User: The target is an acyl carrier protein from Alphaproteobacteria: MADFQEIVEHIIGHLRKVVPPGTEIAAESRIVGDLGLDSLVVMNFVMALEDDFDVSLTMDSLAKVETVGDLARTLEALTKR

The starting design is an antibody Fv: VH: DVQLQESGPSLVKPSQTLSLTCSVTGDSVTSDRWSWIRKFPGNRLEYMGYVSKKGNAKYNPSLKSRISITRDTSKNQYYLDLNSVTTEDTATYYCANRLLDYWGQGTLVTVSA VL: DIVLTQSPATLSVTPGNSVSLSCRASQSVFIRFHWYQQKSHESPRLLIKFVSVLESGIPSRFSGSGSGTDFTLSINSVETEDFGMYFCQQANQEPSTFGGGTKLEIK

Folding the sequences together gives this model.
């Protein structure tokens, strides 16, 4: 079972594949506001996380998520059920 | 190139279990989510459920008590079991991947006494 | 469940003319919205994914647009091979659901 920090590192790993080289990414990074991703790139990233964690991430759930840390907490909660 | 093919009986009696196999070639059954979809007479499509990359299943709530989707990684196949069928379950059954860009040919299953 | 309502149910068109098919969702589906074609005796074929992204191998006369609850599939200069059924699908909320279909037929 992955803990919060493992989930954060997993999320960052996926984000590095889609952000410009050299972009700083941390748990505090805002996924939309700081990382400049368009909606299709975000959707592909979300689908990859859904597969990795075997969960469903609705856009309503994601609307409440601002940062990488917020997403990690959401994934942690969904995987504990 | 991914290919999917459904197999199983074309006629099932009411109250019995409908069991279908999807054989996957060109990809591993562990590499994607794999879906079952059916098309009723009259062109209505219903998403039945899927088996995840981890082997867990998720079902349409309308079918939850009657449906089971499983897989066998050594045979590279996944399966649909639908129990307690009625004539309302007469449909063409399709297997497909997550994005529904690869579909099997479909198999018509008739539920009749 | 999210209900997708397609209109019209049947659309008769002369080859060479352009058409638009409508799909309305009972609630927002963001961009997890896709279009399929199904010809007689064939399996469904993905045409457009994520509202507007043309699937590889699909002719450029097909396009998709819309947002939120209202979506459109457009076919510019319909060809004879385009006749058949068209279905919309949402994958934003489980269970995924399909529209009732639009039959495109020769006038």
């Amino acid at each position: 079972m992955a803990d919060f920090q493992e989930i954060v590192e997993h999320i960052i790993g996926h984000l590095r594949k889609v952000v410009p080289p050299g972009t700083e990414i941390a748990a505090e990074s805002r996924i939309v506001g700081d990382l400049g991703l368009d909606s299709l790139v975000v959707m592909n990233f979300v689908m990859a996380l859904e597969d990795d964690f075997d969960v469903s991430l609705t856009m309503d759930s994601l609307a409440k998520v601002e940062t990488v840390g917020d997403l990690a907490r959401t994934l942690e909660a969904l995987t504990k059920r | 190139d991914v290919q999917l093919q459904e197999s199983g009986p074309s006629l099932v009696k009411p109250s019995q279990t409908l069991s279908l196999t999807c054989s996957v070639t060109g990809d591993s059954v562990t590499s994607d989510r794999w879906s079952w979809i059916r098309k009723f007479p009259g062109n209505r499509l219903e998403y039945m459920g899927y088996v995840s990359k981890k082997g867990n299943a998720k079902y349409n709530p309308s079918l939850k008590s009657r449906i089971s989707i499983t897989r066998d990684t050594s045979k590279n196949q996944y399966y649909l079991d639908l129990n307690s069928v009625t004539t309302e379950d007469t449909a063409t059954y399709y297997c497909a991947n997550r994005l529904l860009d690869y579909w099997g040919q479909g198999t018509l299953v008739t539920v009749s006494a | 469940d999210i209900v997708l309502t397609q209109s019209p149910a049947t659309l008769s068109v002369t080859p060479g003319n352009s058409v638009s098919l409508s799909c309305r969702a009972s609630q927002s589906v963001f961009i997890r919205f896709h279009w399929y074609q199904q010809k007689s005796h064939e399996s469904p074929r993905l045409l457009i994914k994520f509202v507007s992204v043309l699937e590889s191998g699909i002719p450029s006369r097909f396009s998709g647009s819309g947002s939120g609850t209202d979506f459109t599939l457009s076919i510019n200069s319909v060809e004879t091979e385009d006749f058949g059924m068209y279905f919309c699908q949402q994958a934003n909320q489980e269970p995924s659901t399909f529209g009732g279909g639009t039959k495109l037929e020769i006038k």

How does it sit on the target?

Reply: All structures and effects on binding here are computed predictions, not measurements. Numbering is sequential along each chain; binder residues carry VH or VL, and the rest are the target's.

VL Phe30, VL Ile31 and VL Phe50 cover a hydrophobic helical patch around Met43. Farther along, VL Arg32 forms a salt bridge with Glu50, VH Arg33 with Asp51, and VH Arg98 with both. VH Ser52 and VH Asn56 hydrogen-bond to Asp54 in the adjoining loop.

User: The first trial changes VH serine 52 to asparagine and VL arginine 32 to phenylalanine. How should it rank against the start?

Reply: Far below it in predicted binding. The original side chains hydrogen-bond to Asp54 and pair with Glu50, respectively. Phenylalanine cannot form that salt bridge, which may matter, but the variant cannot be placed reliably enough to read its contacts. The start remains the current lead.

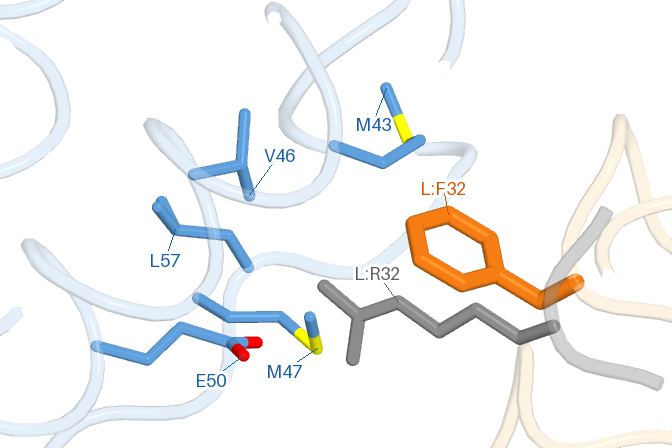
VL arginine 32 to phenylalanine is shown near Met43 and Glu50, with the old side chain gray, the new one orange and target residues blue. Here and below, any dashes link polar atoms that lie close in one sampled model; a bond that most other predictions lack is treated as absent in the text.

User: Does changing VL phenylalanine 30 to tryptophan and VL phenylalanine 50 to valine bring stronger binding?

Reply: Yes, stronger binding is predicted, and this becomes the current lead. VL Phe30 lies against Met43 and Met59, whereas the larger tryptophan spans Val42, Met59 and Leu62. VL Val50 keeps Leu40 and Met43, trading Met47 for Ser39. Elsewhere, VH Lys53 gains a salt bridge with Asp51, and VL Ser28 and VL Asn92 engage Met59. Broader hydrophobic coverage may help, though neither edit is tested alone.

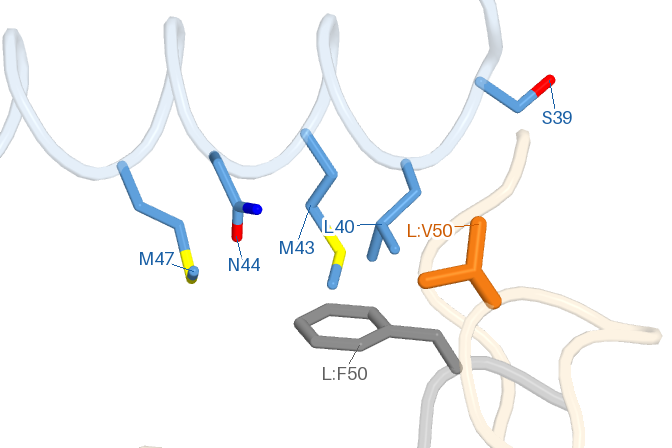
VL phenylalanine 50 to valine is shown beside Ser39, Leu40, Met43 and Met47.

User: Is VH serine 52 to tyrosine with VH lysine 54 to arginine better, worse or the same?

Reply: Worse than the current lead, by prediction. VH Tyr52 rests against Asp54 and Val55 in place of serine's hydrogen bond to Asp54. VH Arg54 bonds to the backbone of Asp54, where lysine reaches that of Asp52. Despite some new contacts, the VH Arg33 salt bridge to Asp51 and the VH Asn56 bond to Asp54 disappear, suggesting that added bulk disturbs this polar network.

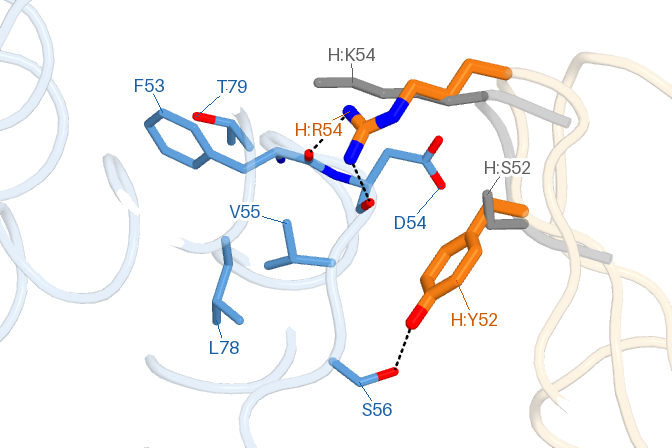
VH serine 52 to tyrosine and VH lysine 54 to arginine appear near Asp54 and Val55, with the old binder laid onto the new pose.

User: Does combining VH lysine 53 to histidine, VH arginine 98 to asparagine and VL histidine 34 to valine hurt binding?

Reply: Yes, it is predicted to hurt badly. VH Asn98 still touches Met47 but lacks arginine's hydrogen bond to that backbone and its salt bridges with Glu50 and Asp51. VH His53 exchanges a salt bridge with Asp51 for a hydrogen bond to Asp52, and the VL edit removes a glancing contact with Met43. Losing positive charge opposite an acidic patch is the likely cost.

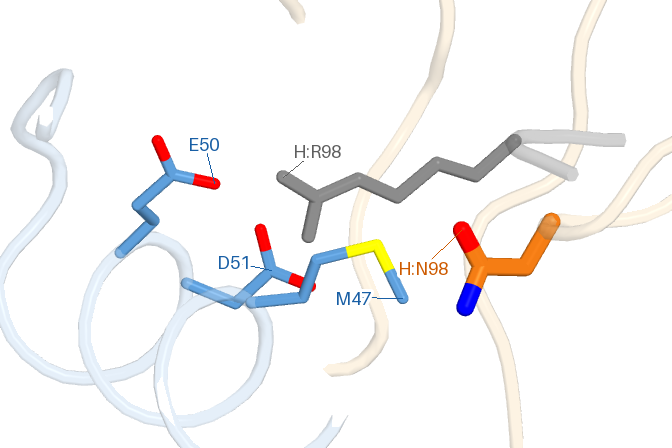
VH arginine 98 to asparagine is shown facing Met47, Glu50 and Asp51.

User: Is binding enhanced by VL isoleucine 31 to proline with VL arginine 32 to tyrosine?

Reply: No, modelled binding is diminished. Proline keeps Met43 but gives up Ser39. Tyrosine lies along Met43, Val46 and Met47 and bonds to the Met43 backbone, but arginine's salt bridge with Glu50 goes. VL Trp30 also loses Met59 and Leu62. The new packing apparently does not repay these losses.

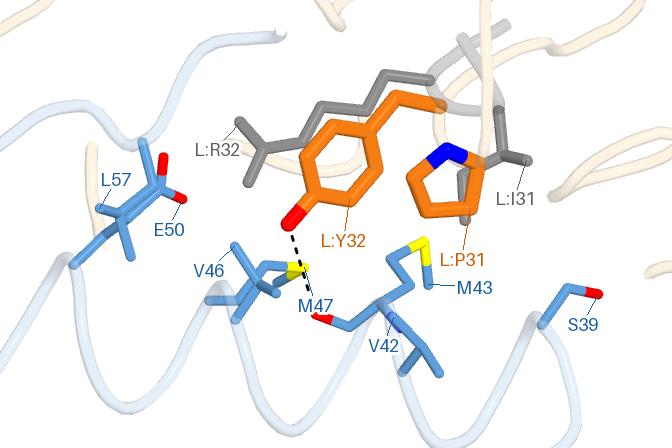
VL isoleucine 31 to proline and VL arginine 32 to tyrosine appear beside Ser39, Met43, Val46 and Glu50.

User: Is VH tyrosine 50 to glycine with VL valine 50 to glycine deleterious?

Reply: No, it is predicted to be about neutral, and the current lead stays. VH Tyr50 only grazes Ser56, so glycine has little to lose there. VL Gly50 merely brushes Ser39 and Met43, giving up valine's packing on them and on Leu40. That packing may be dispensable, or offset as VH Lys58 bonds to Ser56 and VL Ile31 reaches Val42.

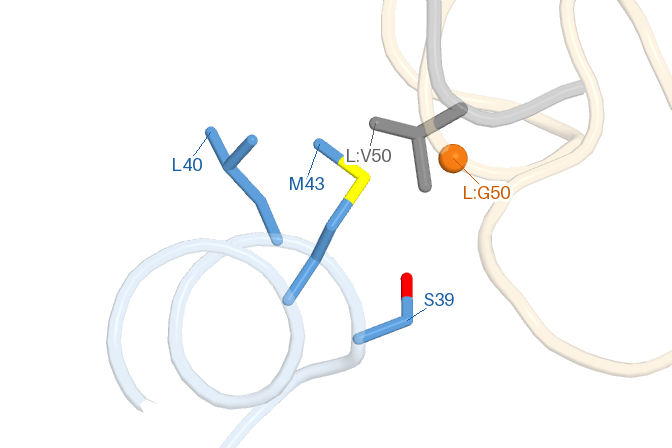
VL valine 50 to glycine is shown near Ser39, Leu40 and Met43.

User: Where does VH serine 52 to arginine with VL isoleucine 31 to glutamine rank against the current lead?

Reply: Far below it in the predictions. VH Arg52 replaces serine's hydrogen bond with a salt bridge to Asp54 and a bond to its backbone. VL Gln31 keeps Met43 and hydrogen-bonds to Ser39 instead of packing there. These look attractive, but VH Arg33 shifts from Asp51 toward Asp54, and VH Lys54 loses Asp52 and Asp54. The rearrangement may cost more than the new bonds supply.

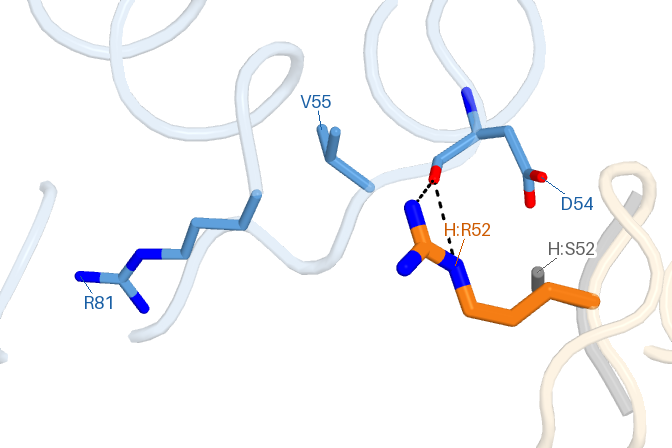
VH serine 52 to arginine appears near Asp54 and Val55, with the old binder laid onto the new pose.

User: Do VL phenylalanine 33 to leucine, VL valine 50 to phenylalanine and VL asparagine 92 to valine strengthen binding?

Reply: No, binding is expected to weaken. Neither side chain at VL 33 holds a steady target contact, and the restored VL Phe50 trades Ser39 for Met47. VL Val92 loses asparagine's hydrogen bond to the Met59 backbone, while VL Ser28 also leaves Met59. A looser hold there plausibly contributes.

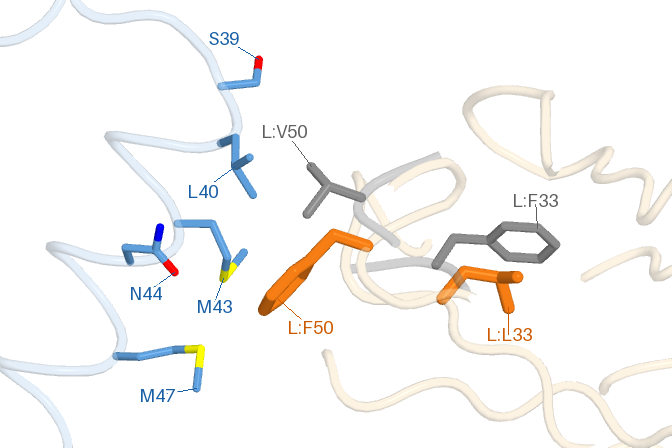
VL valine 50 to phenylalanine and VL phenylalanine 33 to leucine are shown with Leu40, Met43 and Met47.

User: Is the design better, worse or the same with VH lysine 58 to tyrosine, VL serine 28 to tyrosine and VL glutamate 94 to isoleucine?

Reply: Better in predicted binding, so these edits join the current lead. VH Tyr58 hydrogen-bonds to the side chain and backbone of Asp54, whereas lysine only skims Ser56. VL Tyr28 keeps serine's contact with Met59. VL Ile94 exchanges a hydrogen bond to Ser56 for packing against Thr58, and VH Tyr50 takes up Ser56. VL Trp30 also gains Val46. Removing a negative charge near an acidic target may help, alongside the added packing.

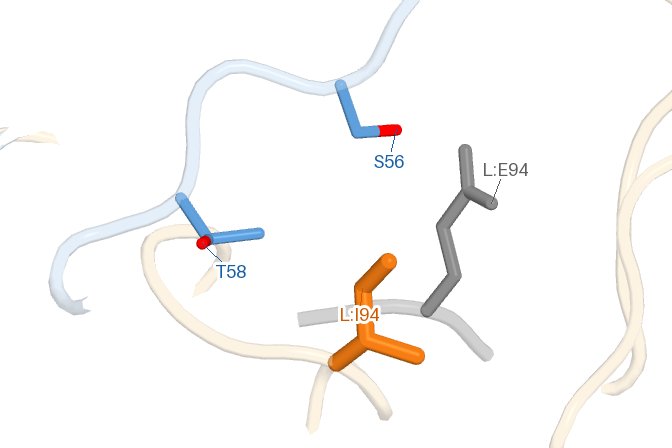
VL glutamate 94 to isoleucine is shown beside Ser56 and Thr58.

User: Does it hurt to change VH tyrosine 50 to phenylalanine, VH tyrosine 58 to arginine and VH arginine 98 to histidine?

Reply: Yes, computed binding falls sharply. Without the hydroxyl, VH Phe50 loses the bond to Ser56. VH Arg58 keeps the bond to the Asp54 backbone, forms a salt bridge with its side chain and reaches Val55 and Ser56. VH His98 retains only packing against Met47. Being shorter and mostly uncharged, histidine is probably a poor partner for Glu50 and Asp51.

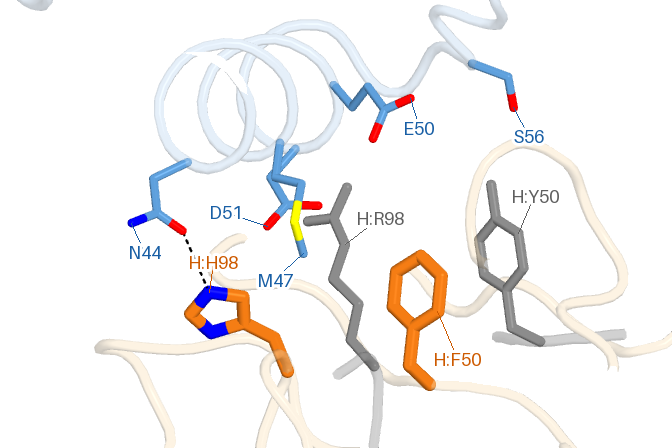
VH arginine 98 to histidine and VH tyrosine 50 to phenylalanine appear with Met47, Glu50, Asp51 and Ser56.

User: Does VH tyrosine 58 to tryptophan with VL arginine 32 to tyrosine enhance binding?

Reply: No, predicted binding is greatly diminished. VH Trp58 loses tyrosine's bonds to Asp54 and finds no lasting replacement. VL Tyr32 touches Met43 and Val46 but lacks arginine's salt bridge with Glu50 and bond to the Leu57 backbone. VL Trp30 also leaves Val46 and Leu62. Both edits remove polar anchors, so either could be responsible.

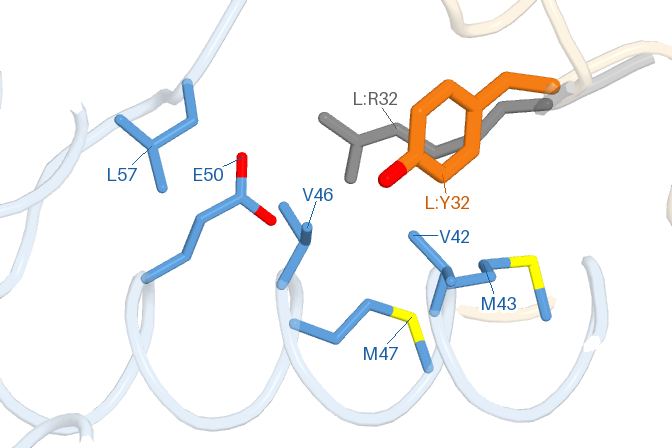
VL arginine 32 to tyrosine is shown among Met43, Val46, Glu50 and Leu57.

User: Is VH lysine 54 to arginine with VL isoleucine 31 to alanine deleterious?

Reply: Yes, it is predicted to be. Arginine reproduces lysine's contacts with Asp52 and Asp54. Alanine, however, hardly reaches Ser39, where isoleucine covers Ser39, Val42 and Met43, and neighbouring VL Arg32 loses its bond to Leu57. Lost packing seems the likelier cause, although the VH edit cannot be excluded.

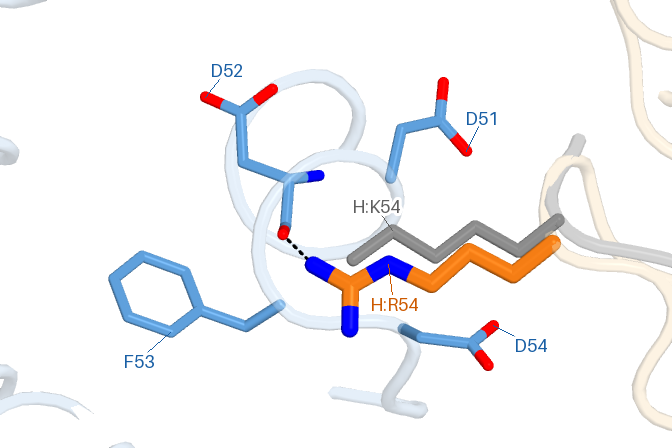
VH lysine 54 to arginine is shown near Asp52 and Asp54.

User: How should VL asparagine 92 to aspartate with VL isoleucine 94 to leucine be ranked?

Reply: Above the current lead in predicted binding, so both edits carry forward. VL Asp92 keeps asparagine's packing and backbone-to-backbone hydrogen bond with Met59, and VL Leu94 sits against Thr58 as isoleucine does. VH Tyr58 loses its bond to the Asp54 backbone. These contacts do not explain the gain.

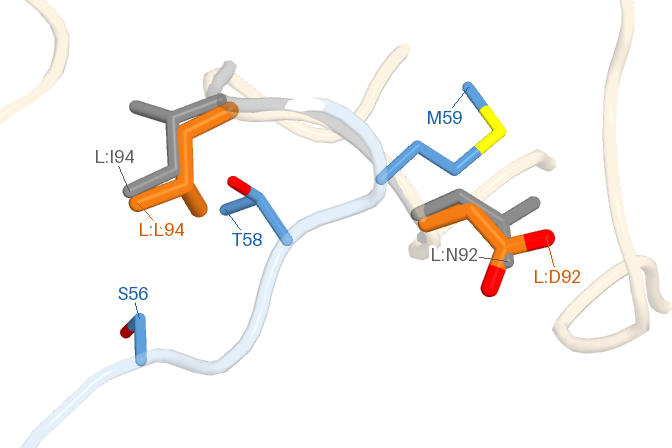
VL asparagine 92 to aspartate and VL isoleucine 94 to leucine appear beside Ser56, Thr58 and Met59.

User: Does stronger binding result from VH lysine 53 to alanine, VH arginine 98 to histidine and VL leucine 94 to arginine?

Reply: No, modelled binding weakens greatly. VH Ala53 loses lysine's packing and salt bridge with Asp51. VH His98 stays against Met47 but no longer pairs with Glu50 or Asp51, and VL Arg94 touches Ser56 instead of Thr58. VH Arg33 picks up Glu50, apparently too little compensation for the charges removed from this patch.

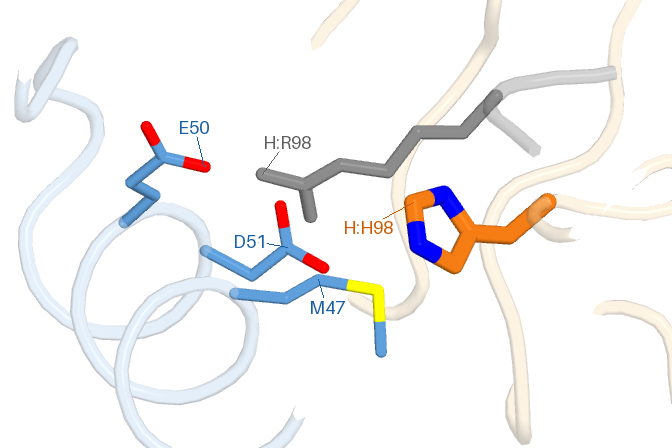
VH arginine 98 to histidine is shown facing Met47, Glu50 and Asp51.

User: Does VH asparagine 56 to phenylalanine with VH arginine 98 to tyrosine hurt binding?

Reply: Yes, it is expected to hurt. VH Phe56 leans against Asp54 without asparagine's hydrogen bond. VH Tyr98 touches Met47 but loses the bond to its backbone and the salt bridges with Glu50 and Asp51. VH Arg33 takes over some of that role while releasing Val55. The rings seem to supply contact without the polar pairing these acids favor.

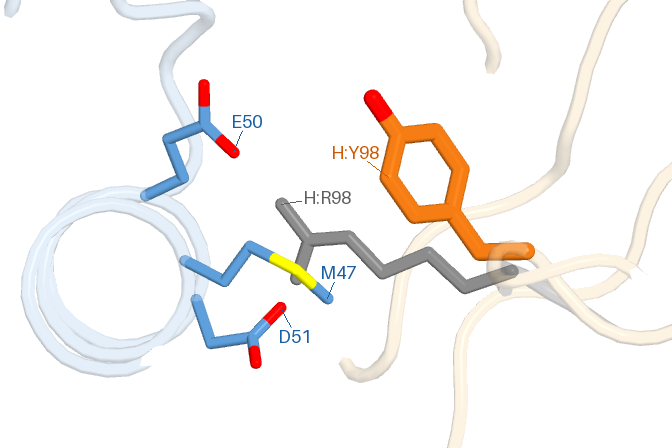
VH arginine 98 to tyrosine is shown beside Met47, Glu50 and Asp51.

User: Which design is best overall?

Reply: The one combining VH lysine 58 to tyrosine with, in VL, serine 28 to tyrosine, phenylalanine 30 to tryptophan, phenylalanine 50 to valine, asparagine 92 to aspartate and glutamate 94 to leucine. It is predicted to bind far better than the start, with a confidently modelled interface.

Its sequence is: VH: DVQLQESGPSLVKPSQTLSLTCSVTGDSVTSDRWSWIRKFPGNRLEYMGYVSKKGNAYYNPSLKSRISITRDTSKNQYYLDLNSVTTEDTATYYCANRLLDYWGQGTLVTVSA VL: DIVLTQSPATLSVTPGNSVSLSCRASQYVWIRFHWYQQKSHESPRLLIKVVSVLESGIPSRFSGSGSGTDFTLSINSVETEDFGMYFCQQADQLPSTFGGGTKLEIK

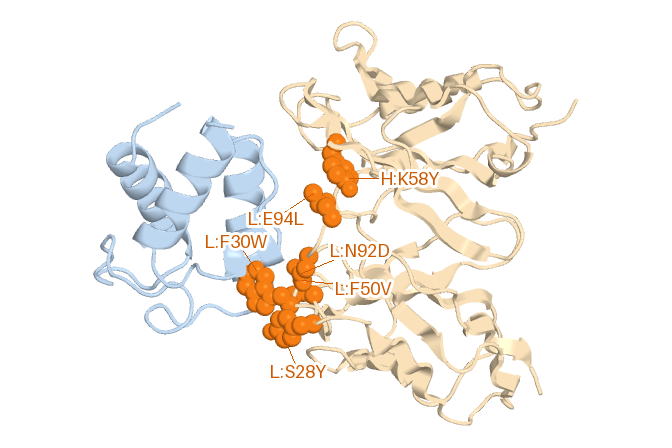
The whole final complex shows the target in pale blue and the binder in pale orange, with side chains that differ from the start as orange spheres.

User: What does this target want from a binder?

Reply: Every trial combines edits, so preferences at single positions are inferences. The predictions favor positive side chains facing Glu50 and Asp51: VH Arg98 and VL Arg32, supported by VH Arg33 and VH Lys53. Around Asp54, they favor small hydrogen-bonding residues, VH Ser52 and VH Asn56.

On the hydrophobic surface, they favor a large aromatic at VL 30 spanning Val42, Val46, Met59 and Leu62, with isoleucine at VL 31 against Met43. Leucine or isoleucine at VL 94 suits Thr58, and VL Tyr28 with aspartate or asparagine at VL 92 suits Met59. VL 50 appears to need little bulk.

They argue against replacing VH Arg98 or VL Arg32 with neutral side chains, enlarging VH Ser52, or giving up the packing of VL Ile31, even when the replacement makes new contacts of its own.